# Editing a minibinder against an Rrf2 family regulator

The target is a bacterial transcriptional regulator of the Rrf2 family. Its binding site is mostly helical, with positively charged side chains around a patch of nonpolar and uncharged polar ones.

Target sequence: MRISAKGEYAIKAMLDLALSDSEGLRPIQEIASRQDIPQRYLEQVLLQLKRSGFLVSRRGSSGGYRLSRPPDQITVGSVLRAVEGSLAGIEPPRRTGRGRPGDQAGDLSELWQEVAEAVSSVVDRTTLADLKRRAAERQGARRPMYHI

The starting binder has 67 residues: PSDEMEEYEEFFDDFERNFRAEIGDDDGDGDDADDWDEATMARYLNEFFEAFDEFEEERERKKRKKQ

The predicted pose of the binder on its target:
């Protein structure tokens, strides 16, 4: 089970926008540079997020993106579903070519569903505001205490 | 390090060129998908991410063979 590059870059881009205190649109180039994302890949991710209702943008080469709603109203899970179509990058594979349905020895589907639900629970209760707060705490923890 | 960036840029150029040729947009004006209707944009994005996933899988296979 792993998060795809698409999902990771989507969350990084959304968090970058959430960290921006500016009400203005953020150019794609700045987001790509700060997050170390290939700009041409990021362009496609941002288009997908805009189609999903998470972003507003201005047309043209001088345009950019901003969040369509406050960070505390955007969950990590909603972003991942928008770019993955589902949580498929987190869900276990569902290949059943042997054993009958309900065969306890050959059917681990209940276990994998419990794993998927645990992952969904985490990502569905984590907002961009939560991630923004965690980022601020990491910066504060890394700085030495003020002396003088 | 620059070889990886060149592989990505070649992929992006090839994909965009092929897709634009397929829909008959031989000389776009440089505004990505802004002039496309919603159906064309949805098709572009679906095909782009599928093609990129295949590209990444192939890259990962090559890296394992070098080990």

The binder's first helix meets target Pro38, Arg40 and Tyr41. Its second lies across target Lys6, Tyr41, Gln44, Val45, Leu47, Gln48 and Arg51.

All structures and outcomes here are computed, not measured, so real binding may differ. Each trial edits binder residues in the working design, the best so far, and is judged against it.

## Trial 1: Tyr44Pro

Binder Tyr44, in the second helix, rests against target Gln44. What happens with proline in its place?

Prediction: The edit greatly impairs binding, and no reliable complex emerges. Proline lacks the backbone NH that a helix needs for hydrogen bonding, so it probably distorts the helix besides removing the ring.

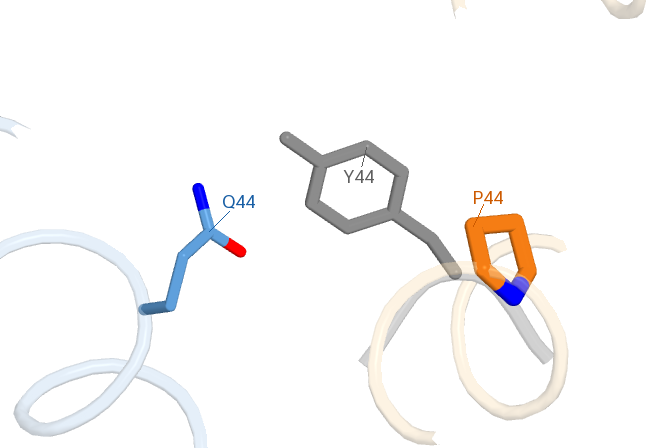
Tyr44Pro beside target Gln44, with the old side chain gray, the new one orange and target residues blue. These views use one predicted model apiece and draw its polar contacts as dashes; only those that persist from model to model count as bonds in the text.

## Trial 2: Glu38Asp and Phe48Tyr

In the second helix, Glu38 forms a salt bridge with target Arg51, and Phe48 lies against target Tyr41 and Gln44. How do a shorter acid and an added hydroxyl fare?

Prediction: This is a much poorer predicted binder, with no dependable placement on the target. The hydroxyl may be awkward to bury, or the acid's reach may matter; the trial cannot separate them.

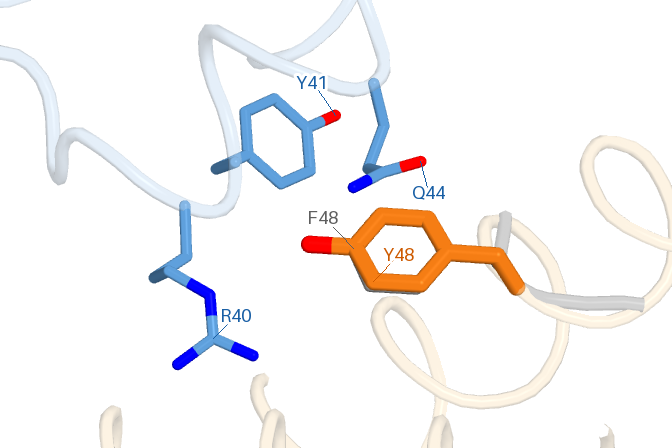
Phe48Tyr with target Arg40, Tyr41 and Gln44.

## Trial 3: Phe12Glu

Phe12, in the first helix, touches target Pro38, Arg40 and Tyr41. Can an acid serve here, next to an arginine?

Prediction: The edit is very harmful, leaving the binder's position uncertain. A possible charge pair apparently cannot replace the broad surface of a ring.

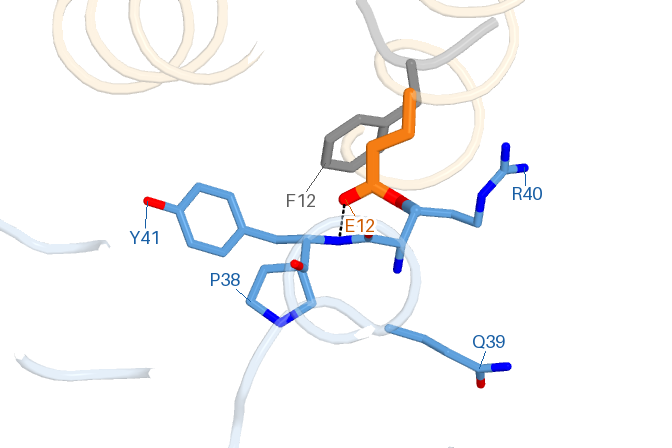
Phe12Glu with target Pro38, Gln39, Arg40 and Tyr41.

## Trial 4: Glu16Lys and Phe49Leu

Glu16, in the first helix, pairs with target Arg40. Phe49, in the second, contacts target Lys6, Tyr41, Gln44 and Val45. What follows from reversing the charge and shrinking the hydrophobe?

Prediction: We expect a far weaker binder, and no trustworthy complex appears. Lysine could repel the arginine, and leucine could leave a gap; either might be responsible.

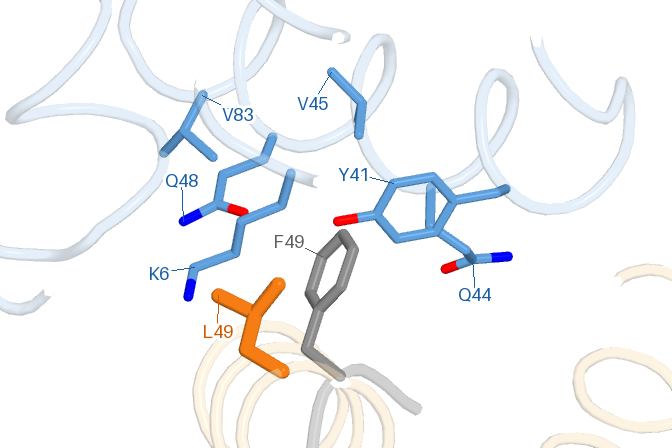
Phe49Leu with target Lys6, Tyr41, Gln44, Val45, Gln48 and Val83.

## Trial 5: Glu38Leu and Leu45Phe

Glu38 pairs with target Arg51, while Leu45, further along the second helix, sits among target Gln44, Leu47 and Gln48. What does more hydrophobic surface do?

Prediction: Binding is severely impaired, with no convincing docked arrangement. Leucine cannot make the salt bridge, and phenylalanine may crowd its neighbours, though neither edit is tested alone.

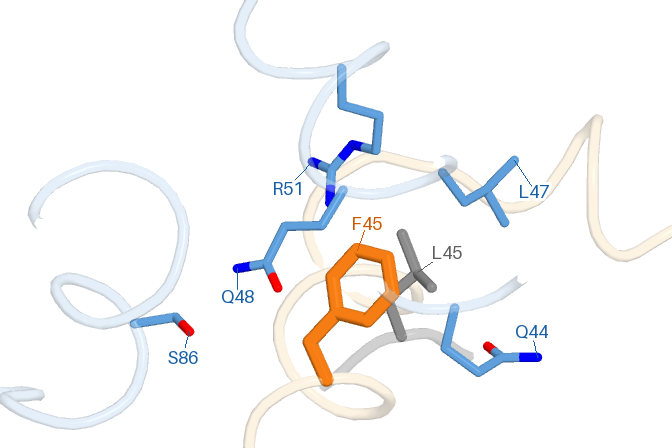
Leu45Phe with target Gln44, Leu47, Gln48, Arg51 and Ser86.

## Trial 6: Asp32Glu

Asp32 lies in the binder's loop and makes no consistent contact with the target. Does a longer acid matter?

Prediction: The edit is harmless but brings no clear gain. Glu32 also finds no lasting partner, which probably explains the tie, and the working design keeps Asp32.

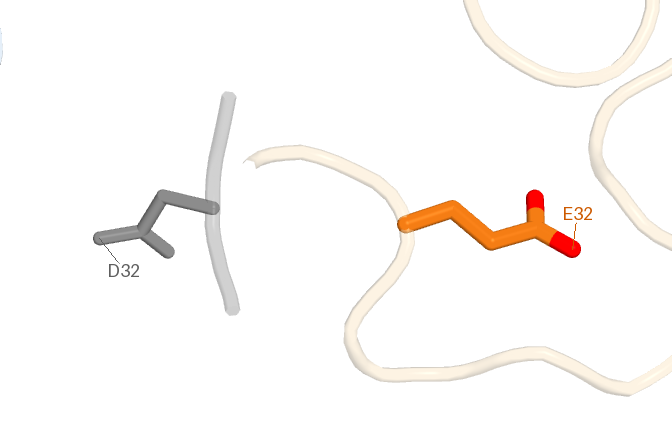
Asp32Glu, with the old binder laid onto the new pose and no target residue near enough to draw.

## Trial 7: Asp13His, Asp31Leu, Tyr44Asp and Leu45Pro

Asp13, in the first helix, pairs with target Arg40, while loop residue Asp31 has no regular partner. Tyr44 and Leu45 both touch target Gln44, and Leu45 also meets target Leu47 and Gln48. How does the binder respond to replacing all four?

Prediction: The combination is highly harmful, and the binder cannot be placed with confidence. A proline within the helix is a natural suspect, but an acid and a ring also leave the interface.

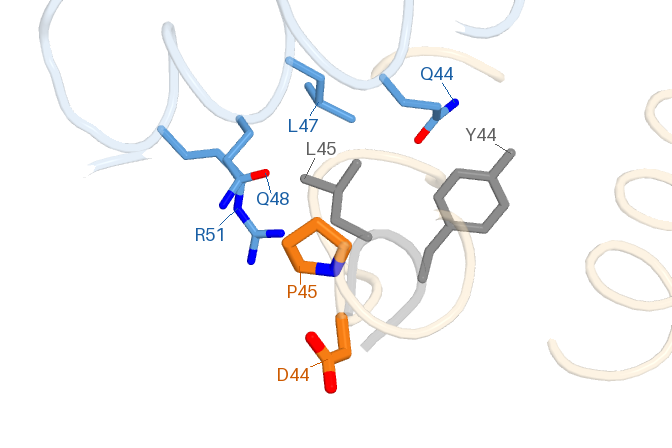
Leu45Pro and Tyr44Asp with target Gln44, Leu47, Gln48 and Arg51.

## Trial 8: Phe12His, Glu38Lys, Tyr44Phe and Phe52Tyr

Phe12 touches target Pro38, Arg40 and Tyr41, and Glu38 pairs with target Arg51. Tyr44 meets target Gln44, and Phe52, in the second helix, meets target Tyr41. What comes of three ring swaps and a charge reversal?

Prediction: The result is a much poorer predicted binder, without a credible pose. Lysine facing arginine may be repulsive, but the ring swaps could contribute too.

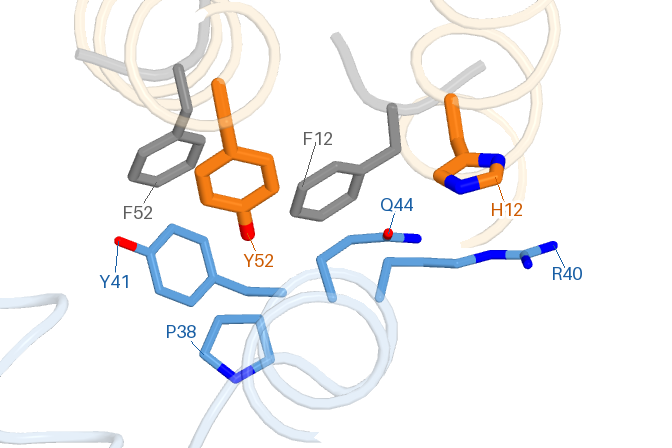
Phe12His and Phe52Tyr with target Pro38, Arg40, Tyr41 and Gln44.

## Trial 9: Phe12Tyr and Asp34Glu

Phe12 lies against target Pro38, Arg40 and Tyr41, while Asp34, in the loop, only grazes target Arg59. What do an added hydroxyl and a longer acid bring?

Prediction: Together they improve binding, and both enter the working design. Tyr12 rests against target Arg40 alone, while Glu34 forms salt bridges with target Lys50 and Arg59. The acid's extra reach is a plausible cause, although tyrosine may share the credit.

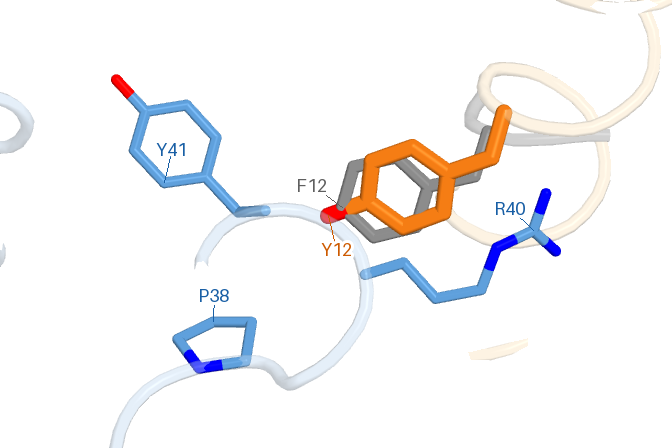
Phe12Tyr with target Pro38, Arg40 and Tyr41.

## Trial 10: Phe49Gln

Phe49 contacts target Lys6, Tyr41, Gln44 and Val45. Can an amide suit these partly polar surroundings?

Prediction: This single edit greatly impairs binding, and the pose becomes unreliable. The site probably needs a large nonpolar surface, which would also fit the earlier loss involving leucine here.

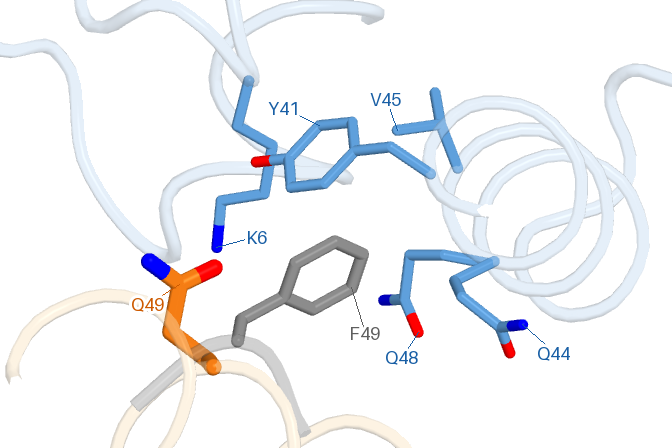
Phe49Gln, laid onto the earlier design's pose, with target Lys6, Tyr41, Gln44, Val45 and Gln48.

## Trial 11: Glu9Asn, Asp13Phe, Glu34Asp and Glu38Asp

All four acids make salt bridges: Glu9 and Asp13 from the first helix to target Arg40, Glu34 to target Lys50 and Arg59, and Glu38 to target Arg51. What if two lose their charge and two get shorter?

Prediction: A far weaker binder is expected, and its pose shifts. Asn9 hydrogen bonds to target Arg40, Phe13 leans on that arginine, and binder Tyr8 gains contact with target Pro38. Asp38 keeps its salt bridge, but Asp34 loses hold of the target. The lost charge pairs likely outweigh the new contacts.

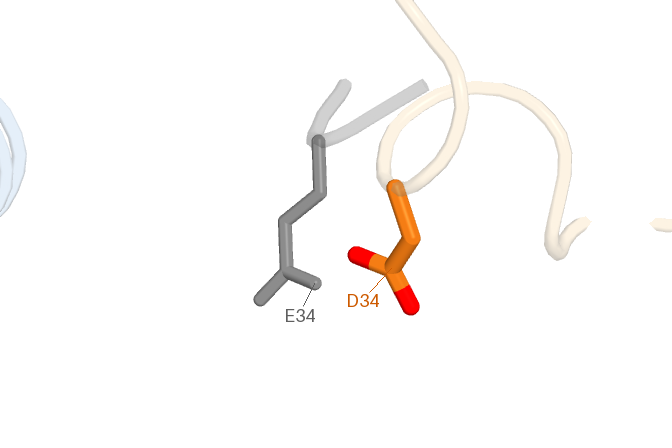
Glu34Asp, with the old binder laid onto the new pose and no target residue within drawing range.

## Trial 12: Met41Leu

Binder Met41, in the second helix, lies against target Arg51. How does a branched hydrophobe compare?

Prediction: The edit is helpful and is carried forward. Leu41 touches the same arginine, so the contacts do not explain the gain. Leucine's lower flexibility may play a part.

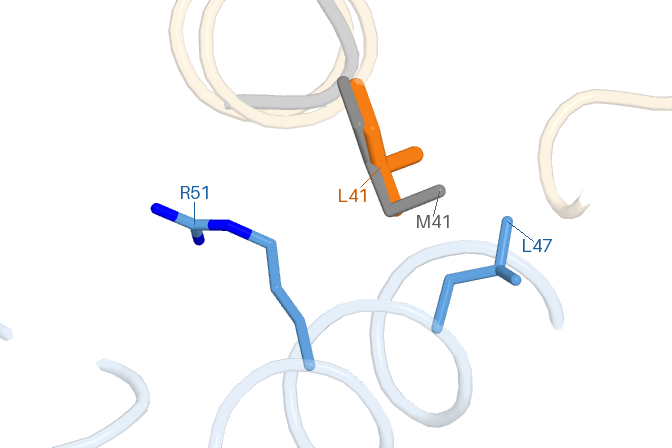
Met41Leu with target Leu47 and Arg51.

## Trial 13: Asp32Glu, Ala33Val, Asp37Pro and Phe52Trp

In the loop, Asp32 now touches and forms a salt bridge with target Arg59, Ala33 brushes target Leu47, and Asp37 has no stable contact. Phe52 meets target Tyr41. What do three loop edits and a larger ring produce?

Prediction: This is a better predicted binder, and all four edits are kept. Trp52 spans target Pro38 and Tyr41. Glu32 only skims target Arg59, Val33 still brushes target Leu47, and Pro37 stays unengaged.

Elsewhere, binder Tyr8, Glu9 and Glu34 gain packing against target Pro38, Arg40 and Arg59 respectively, while Asp13 and Glu16 lose their salt bridges to target Arg40. Broader packing may outweigh those losses, but no single edit can be credited.

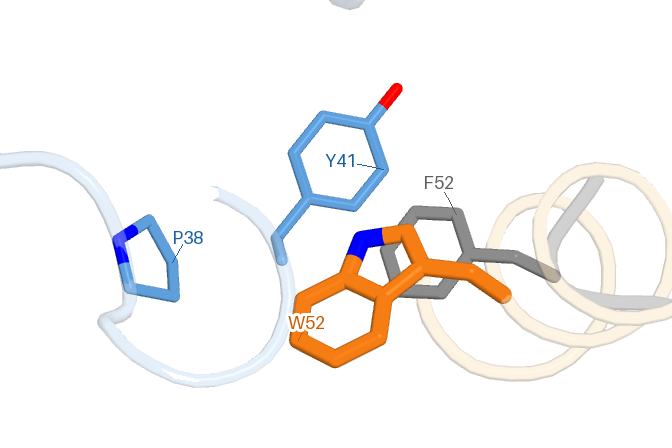
Phe52Trp with target Pro38 and Tyr41.

## Trial 14: Tyr8Phe, Glu34Arg, Ala42Glu and Trp52His

Tyr8, in the first helix, touches target Pro38, and Trp52 covers target Pro38 and Tyr41. Glu34 lies against target Leu47 and Arg59, pairing with the latter. Ala42, in the second helix, grazes target Arg51. Where does this mix of ring and charge changes lead?

Prediction: It is very harmful. Arg34 keeps the packing but puts positive charge beside target Arg59. Phe8 and His52 both lose target Pro38, and Glu42 hardly reaches target Arg51.

Binder Asp13 regains its salt bridge, but Glu9 loses packing against target Arg40, and Tyr44 loses a hydrogen bond to target Gln44. Repulsion and reduced packing are both plausible causes.

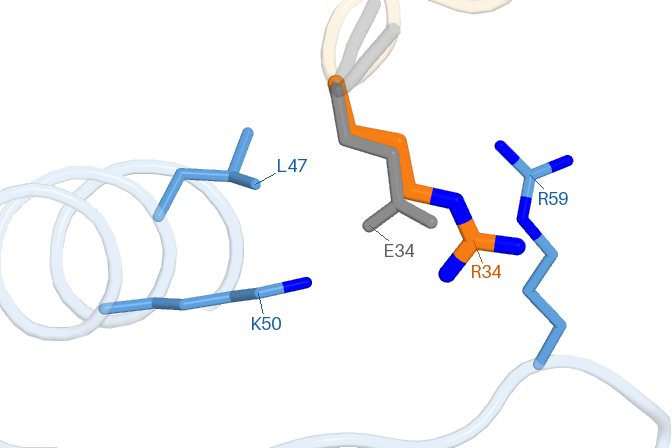
Glu34Arg with target Leu47, Lys50 and Arg59.

## Trial 15: Ala42Glu

Ala42 makes only slight contact with target Arg51. What does an acid do here on its own?

Prediction: Binding is essentially unchanged, and Ala42 stays. Glu42 remains at the fringe of that arginine, while binder Glu32 gains contact with target Arg59. The previous loss therefore probably came from the other edits.

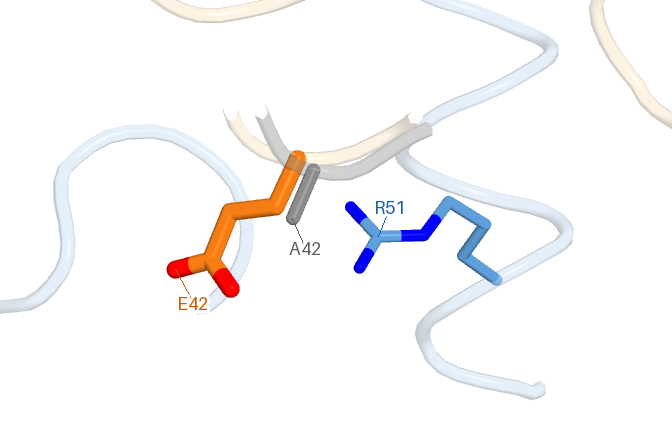
Ala42Glu beside target Arg51.

## Trial 16: Asp3Glu and Asp14Glu

Neither of these first-helix residues makes lasting contact with the target. Does lengthening them matter?

Prediction: The pair is harmless but no real help, and is not kept. Both glutamates remain without target partners, which likely explains the result.

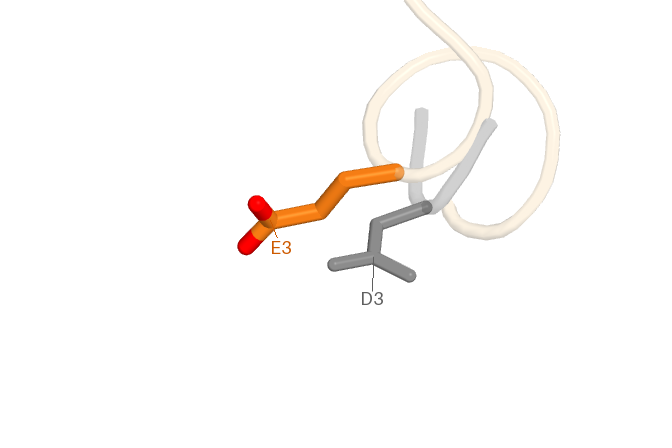
Asp3Glu, with no target residue close enough to show.

## The final design

The best design comes from trial 13 and carries Phe12Tyr, Asp32Glu, Ala33Val, Asp34Glu, Asp37Pro, Met41Leu and Phe52Trp. It is expected to be a far stronger binder than the start, and its interface is modelled with confidence.

Final sequence: PSDEMEEYEEFYDDFERNFRAEIGDDDGDGDEVEDWPEATLARYLNEFFEAWDEFEEERERKKRKKQ

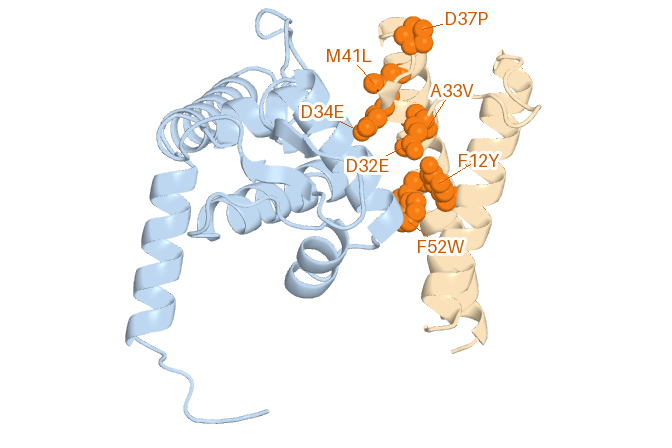
The whole final complex, with the target pale blue, the binder pale orange and side chains that differ from the start as orange spheres.

## What this target wants from a binder

The predictions favor an intact helix carrying large nonpolar side chains. Binder Phe48, Phe49 and Trp52 gather around target Tyr41, Tyr44 hydrogen bonds to target Gln44, and Leu41 and Leu45 cover target Leu47. On the first helix, Tyr8 meets target Pro38 and Tyr12 meets target Arg40. Single edits support a ring at binder positions 12 and 49, and leucine over methionine at 41.

They also favor acids that reach the surrounding arginines: binder Glu9 to target Arg40, Glu34 and Asp35 to target Arg59, and Glu38 to target Arg51. Acid edits at or beyond the edge of the interface make little predicted difference.

The predictions disfavor proline within the second helix, an acid at binder position 12 and an amide at 49. Positive charges facing the target's arginines also look unfavorable, although that evidence comes only from combined edits.